# Substitutions in a nanobody directed at GlpE

The target is the thiosulfate sulfurtransferase GlpE from Clostridia.

Target sequence: MFQIETISAKMLDYYVERSDAVIIDLRDPAAYRRGHVRNAVNIPYRELEEYLEKKQDQKYHFPKDKLLIFYCDRGGASMQAARSLARQGCRTRSVIGGFAAYRGRNLVRG

Starting nanobody, numbered sequentially along the chain: QVQLQESGGGLVQAGGSLRLSCAASGNIAIIIRMGWYRQAPGKEREFVASISGLGTIDYADSVKGRFTISRDNAKNTVYLQMNSLKPEDTAVYYCAVVFFGAGPSAGIDRYWGQGTQVTVSS

All structures, and all gains, losses and neutral effects, are computed rather than measured.

## 1. L54R

Introduced into the starting sequence, L54R produces a predicted loss in binding. In CDR2, L54 rests against target helix residues E47, E50 and Y51. Arginine forms a salt bridge with E50 but gives up Y51 and brings its positive charge near target R46. Binder T56 also loses its hydrogen bond to E47. These costs apparently outweigh the new ion pair, and the parent sequence is retained.

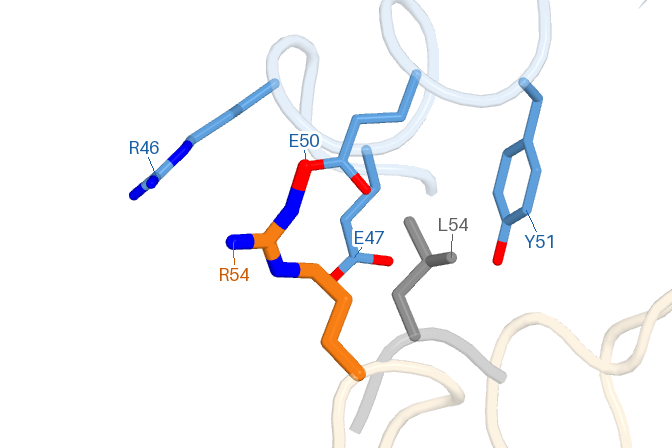
L54R beside target R46, E47, E50 and Y51, with the old side chain in gray, the new one in orange and target residues in blue. Each close-up shows one of several predicted models, with close polar atoms joined by dashes; the text goes by what most predictions agree on, which may be fewer bonds.

## 2. L54V, D58A

In simulations of the complex, the L54V/D58A variant is predicted to bind less favorably than the parent sequence. Valine keeps leucine's contacts with target E47, E50 and Y51. Alanine, also in CDR2, lacks the salt bridge to target R33 and the contact with target P29 that D58 provides. The missing carboxylate is a plausible cause, although the substitutions are not tested separately.

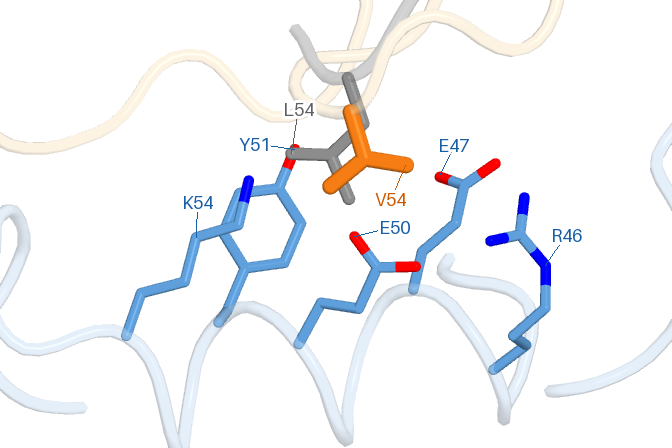
L54V with target R46, E47, E50, Y51 and K54.

## 3. D58Q, Y59D, S105Y, I108Q

The variant combining D58Q, Y59D, S105Y and I108Q is predicted to be a much weaker binder than the parent sequence. It cannot be placed reliably on the target, so its contacts are unknown. In the parent, Y59 and S105 are peripheral, whereas D58 pairs with target R33 and CDR3 residue I108 lies against target V41 and F62. Removing both a charge pair and a hydrophobic contact may account for the loss.

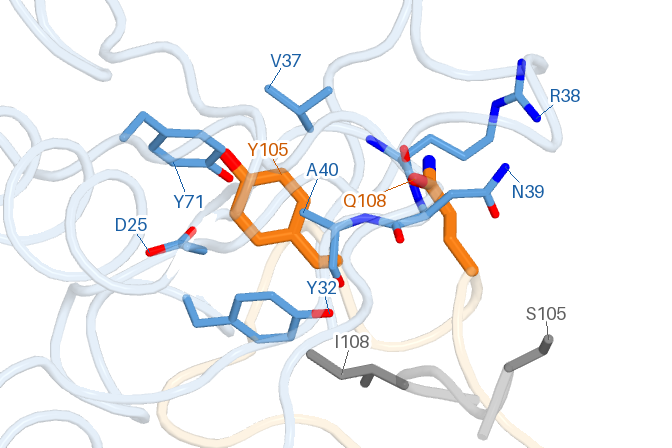
I108Q and S105Y superposed on the parent complex, with target residues including Y32, R38, N39 and A40.

## 4. S105N

Computational scoring of S105N places it about level with the parent sequence. This CDR3 serine only grazes target D65, and asparagine finds no lasting partner, consistent with a marginal position that tolerates a small polar exchange. The salt bridge from binder R33 to target E47 disappears without evident net cost. The substitution is not adopted.

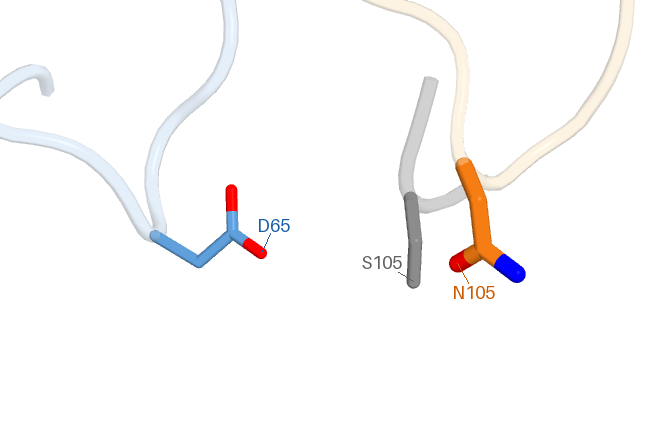
S105N near target D65.

## 5. F100Y

After F100Y, the binder is predicted to hold the target more loosely than the parent sequence does. F100, in CDR3, contacts target F62. Tyrosine spreads across the target loop from Y60 to P63 and hydrogen-bonds to the H61 backbone, while binder R33 gains contact with target P29. These added contacts do not explain the loss, though partly burying a hydroxyl may carry a desolvation cost. Phenylalanine stays.

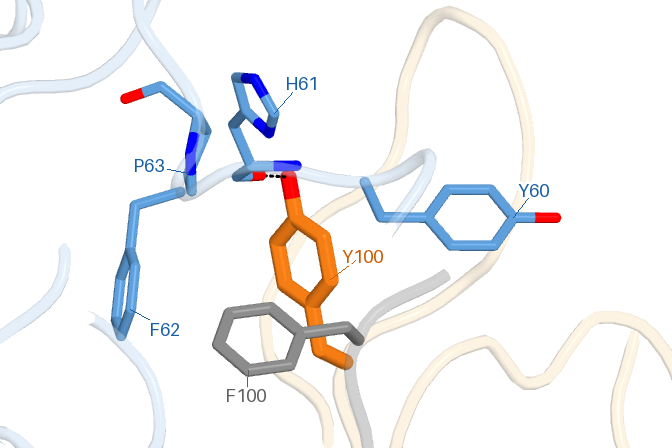
F100Y with target Y60, H61, F62 and P63.

## 6. L54R, T56I

Introduced together, L54R and T56I produce a predicted loss in binding. R54 again pairs with target E50, but now lacks leucine's contacts with both E47 and Y51. Isoleucine has no hydroxyl to maintain the hydrogen bond from T56 to E47 and scarcely reaches that residue. Since L54R is unfavorable alone, the contribution of T56I is uncertain.

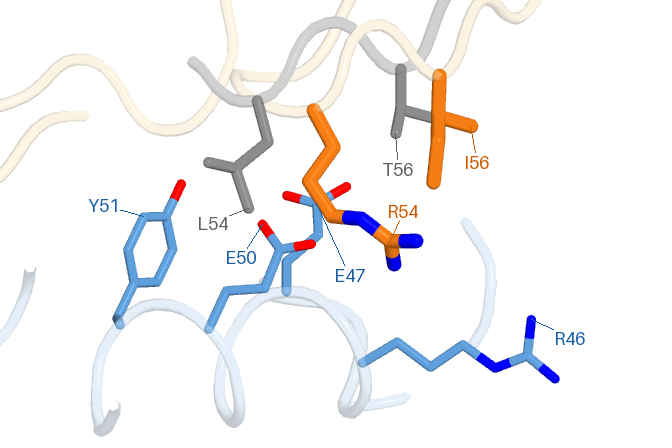
L54R and T56I with target R46, E47, E50 and Y51.

## 7. I30L

In simulations, the I30L variant is predicted to bind more favorably than the parent sequence. In CDR1, isoleucine contacts target Y60, whereas leucine reaches both Y60 and Y51. Moving the branch point one carbon outward probably fits the same hydrophobic bulk better against these aromatic rings. This variant becomes the parent sequence.

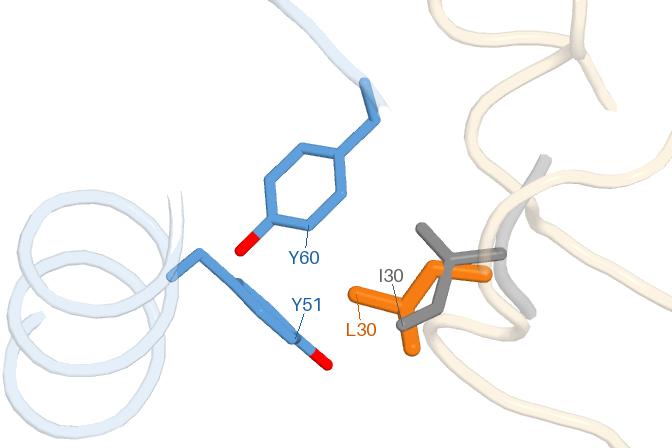
I30L with target Y51 and Y60.

## 8. L30I, A102P, A106G, R110D

The variant carrying L30I, A102P, A106G and R110D is expected to be a far weaker binder than the parent sequence, and no dependable binding geometry emerges. L30I reverses the preceding gain. In CDR3, R110D replaces a hydrogen-bond donor to the backbone of target N39 and A40 with a shorter, negative side chain. Both alanines have little target contact, but proline and glycine could alter the loop's shape. The individual effects cannot be separated.

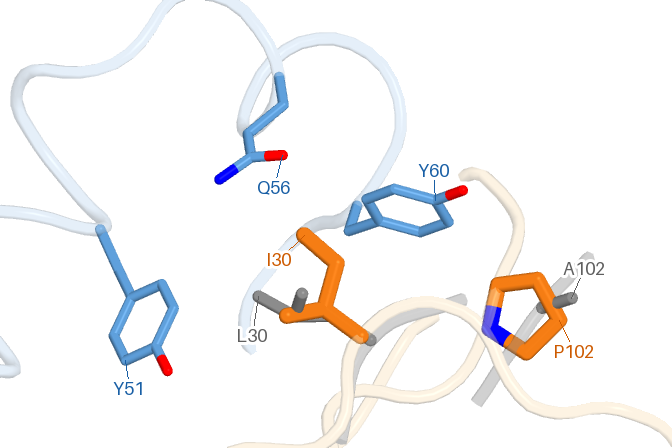
L30I and A102P with target Y51, Q56 and Y60.

## 9. L54H, D58Y, F100I, R110N

Scoring of L54H, D58Y, F100I and R110N together places the variant far below the parent sequence in predicted binding. H54 preserves leucine's contacts and adds a hydrogen bond to target E50. However, Y58 loses target P29 and R33, I100 keeps target F62 but not Y60 or H61, and N110 lacks arginine's bonds to the target backbone. Binder S52 and T56 also release target E47. The decline probably reflects these accumulated losses.

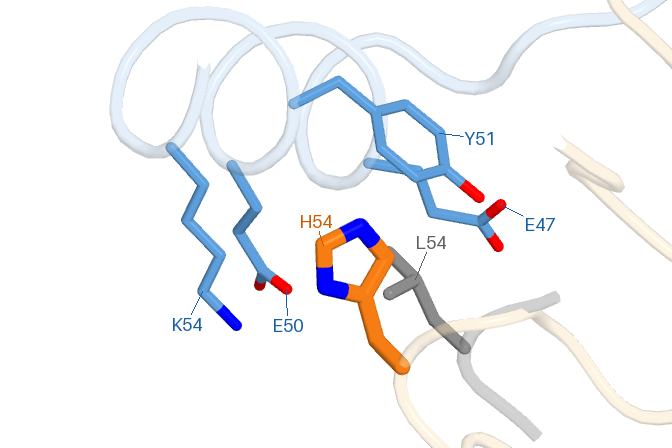
L54H with target E47, E50, Y51 and K54.

## 10. A106G

After A106G, the modelled binder holds the target more tightly than the parent sequence does. A106 only brushes target H61 and P63, whereas glycine makes a backbone hydrogen bond to H61. Removing the methyl group may let CDR3 approach more closely or adopt a conformation unfavorable for alanine. The substitution is carried forward, and its presence in variant 8 shows how a combination can conceal a useful change.

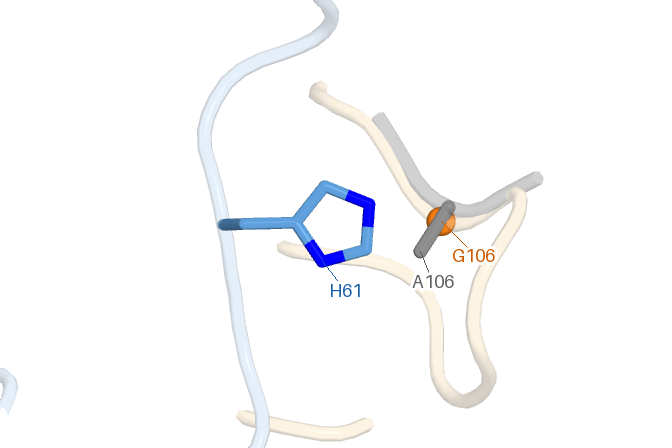
A106G beside target H61.

## 11. L30N, T56L

Introduced into the parent sequence, L30N and T56L produce a large predicted loss in binding. Polar N30 abandons target Y51 and Y60. L56 exchanges threonine's contact with target P29 and hydrogen bond to E47 for a contact with P44. The binder repositions, gaining contacts through its I32 and R33 but losing others through A29, Y37 and Y59. The original residues probably help fix its orientation.

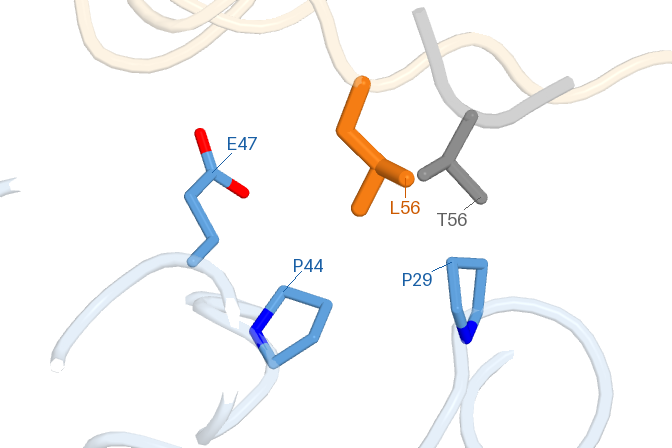
T56L with target P29, P44 and E47.

## 12. L54W, D58R

In simulations, the L54W/D58R variant is predicted to bind much less favorably than the parent sequence and yields no trustworthy complex. Tryptophan adds considerable bulk where leucine meets target E47 and E50. Arginine reverses the charge that pairs with target R33. Crowding and repulsion are both plausible, but neither is isolated.

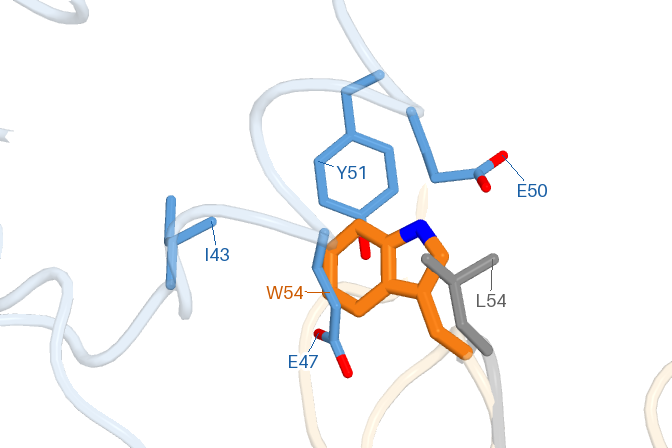
L54W superposed on the parent complex, with target I43, E47, E50 and Y51.

## 13. G53W

The G53W variant is predicted to be a much weaker binder than the parent sequence. This CDR2 glycine has no persistent target contact, and tryptophan only skims target Y51. Meanwhile, binder F100 loses target H61, and binder R110 loses a hydrogen bond to target Y32. With these neighboring residues, the indole seems to disturb the interface while adding little. Glycine is retained.

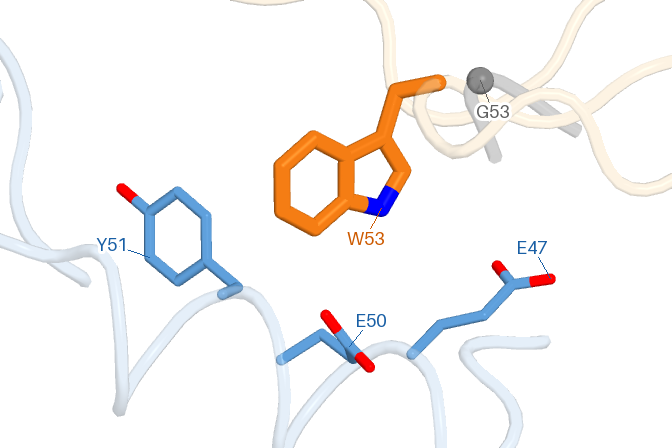
G53W with target E47, E50 and Y51.

## 14. L54F, Y59I, S105Y, I108T

Computational scoring of L54F, Y59I, S105Y and I108T together places the variant far below the parent sequence. The binder settles in a different position. F54 trades target E50 for Y51 and Y60, I59 loses the backbone hydrogen bond to target R33, Y105 meets target E17, and the smaller T108 keeps target V41 but loses F62. Binder I32 and F100 gain contacts, while A29, L30 and Y37 lose them. The new packing apparently compensates poorly, and no single substitution can be blamed.

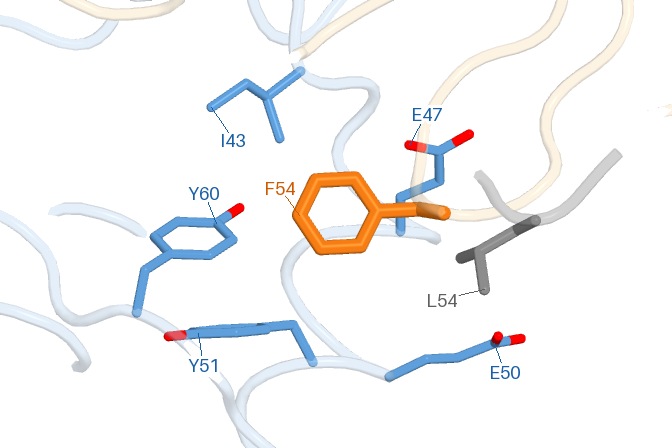
L54F with target I43, E47, E50, Y51 and Y60.

## 15. V98L, S105N

After V98L and S105N, the binder is expected to hold the target more tightly than the parent sequence does. In CDR3, V98 hardly reaches target strand residue V41, whereas the longer leucine lies against it. Binder I108 relinquishes V41, and binder R110 loses its bond to the target A40 backbone. N105 has no lasting contact and is neutral in variant 4, so V98L is the likelier contributor, although it is not tested alone. Both are carried forward.

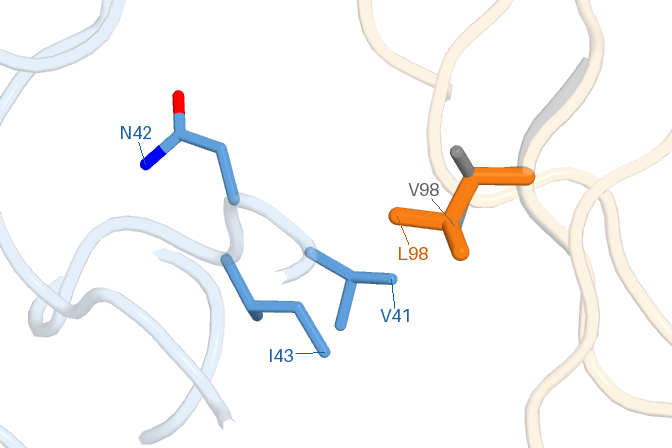
V98L with target V41, N42 and I43.

## 16. I32L, S52Y, G53W, I108L

Introduced into the parent sequence, I32L, S52Y, G53W and I108L produce a predicted gain in binding. Y52 replaces serine's hydrogen bond to target E47 with one to N42 and lies against P29, P44 and E47. W53 now covers target E47, E50 and Y51, and the backbones of binder W53 and L54 both hydrogen-bond to E47. L32 keeps target I43 but loses Y51, while L108 keeps target F62 and exchanges P63 for I43. Binder L30 also loses Y51, and binder R33 its salt bridge to E47.

The contrast with variant 13 suggests that tryptophan depends on its surroundings, perhaps needing Y52 to reposition CDR2 or the CDR1 residues to vacate Y51. No substitution can be credited individually, and all four are kept.

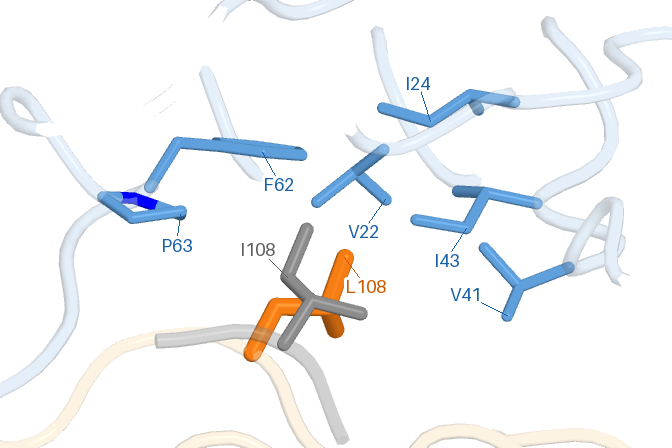
I108L with target V22, I24, V41, I43, F62 and P63.

## Final design and target preferences

Variant 16 is the best design overall, with a confidently modelled interface and much stronger predicted binding than the starting nanobody. It carries I30L, I32L, S52Y, G53W, V98L, S105N, A106G and I108L.

Final sequence: QVQLQESGGGLVQAGGSLRLSCAASGNIALILRMGWYRQAPGKEREFVASIYWLGTIDYADSVKGRFTISRDNAKNTVYLQMNSLKPEDTAVYYCAVLFFGAGPNGGLDRYWGQGTQVTVSS

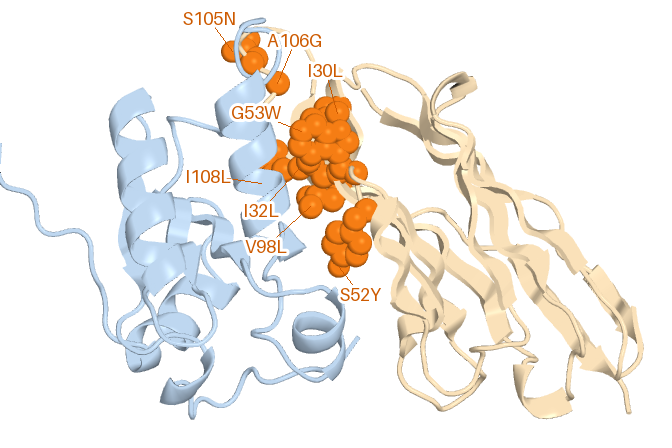
The final complex, with the target in pale blue, the binder in pale orange and side chains that differ from the start as orange spheres.

The predictions favor hydrophobic coverage of the target's V41–I43 strand and Y60–F62 loop. Binder leucines at 32, 98 and 108 cover the strand, while A29, L30 and F100 meet the loop, with glycine preferred nearby at 106. Around target E47, E50 and Y51, they favor L54 together with aromatic Y52 and W53, in the context of the final sequence. At target P29 and R33, they favor T56 and a negatively charged D58, supported by framework F47 against R33.

The predictions disfavor arginine at binder position 54, tyrosine at 100 and tryptophan at 53 on its own. Every variant that replaces T56 or D58, or puts a polar residue at 30 or 108, also fares worse, though always in combination with other substitutions. Overall, they favor well-fitted nonpolar side chains and a preserved charge pair with target R33, and an added hydrogen bond or salt bridge does not by itself ensure a gain.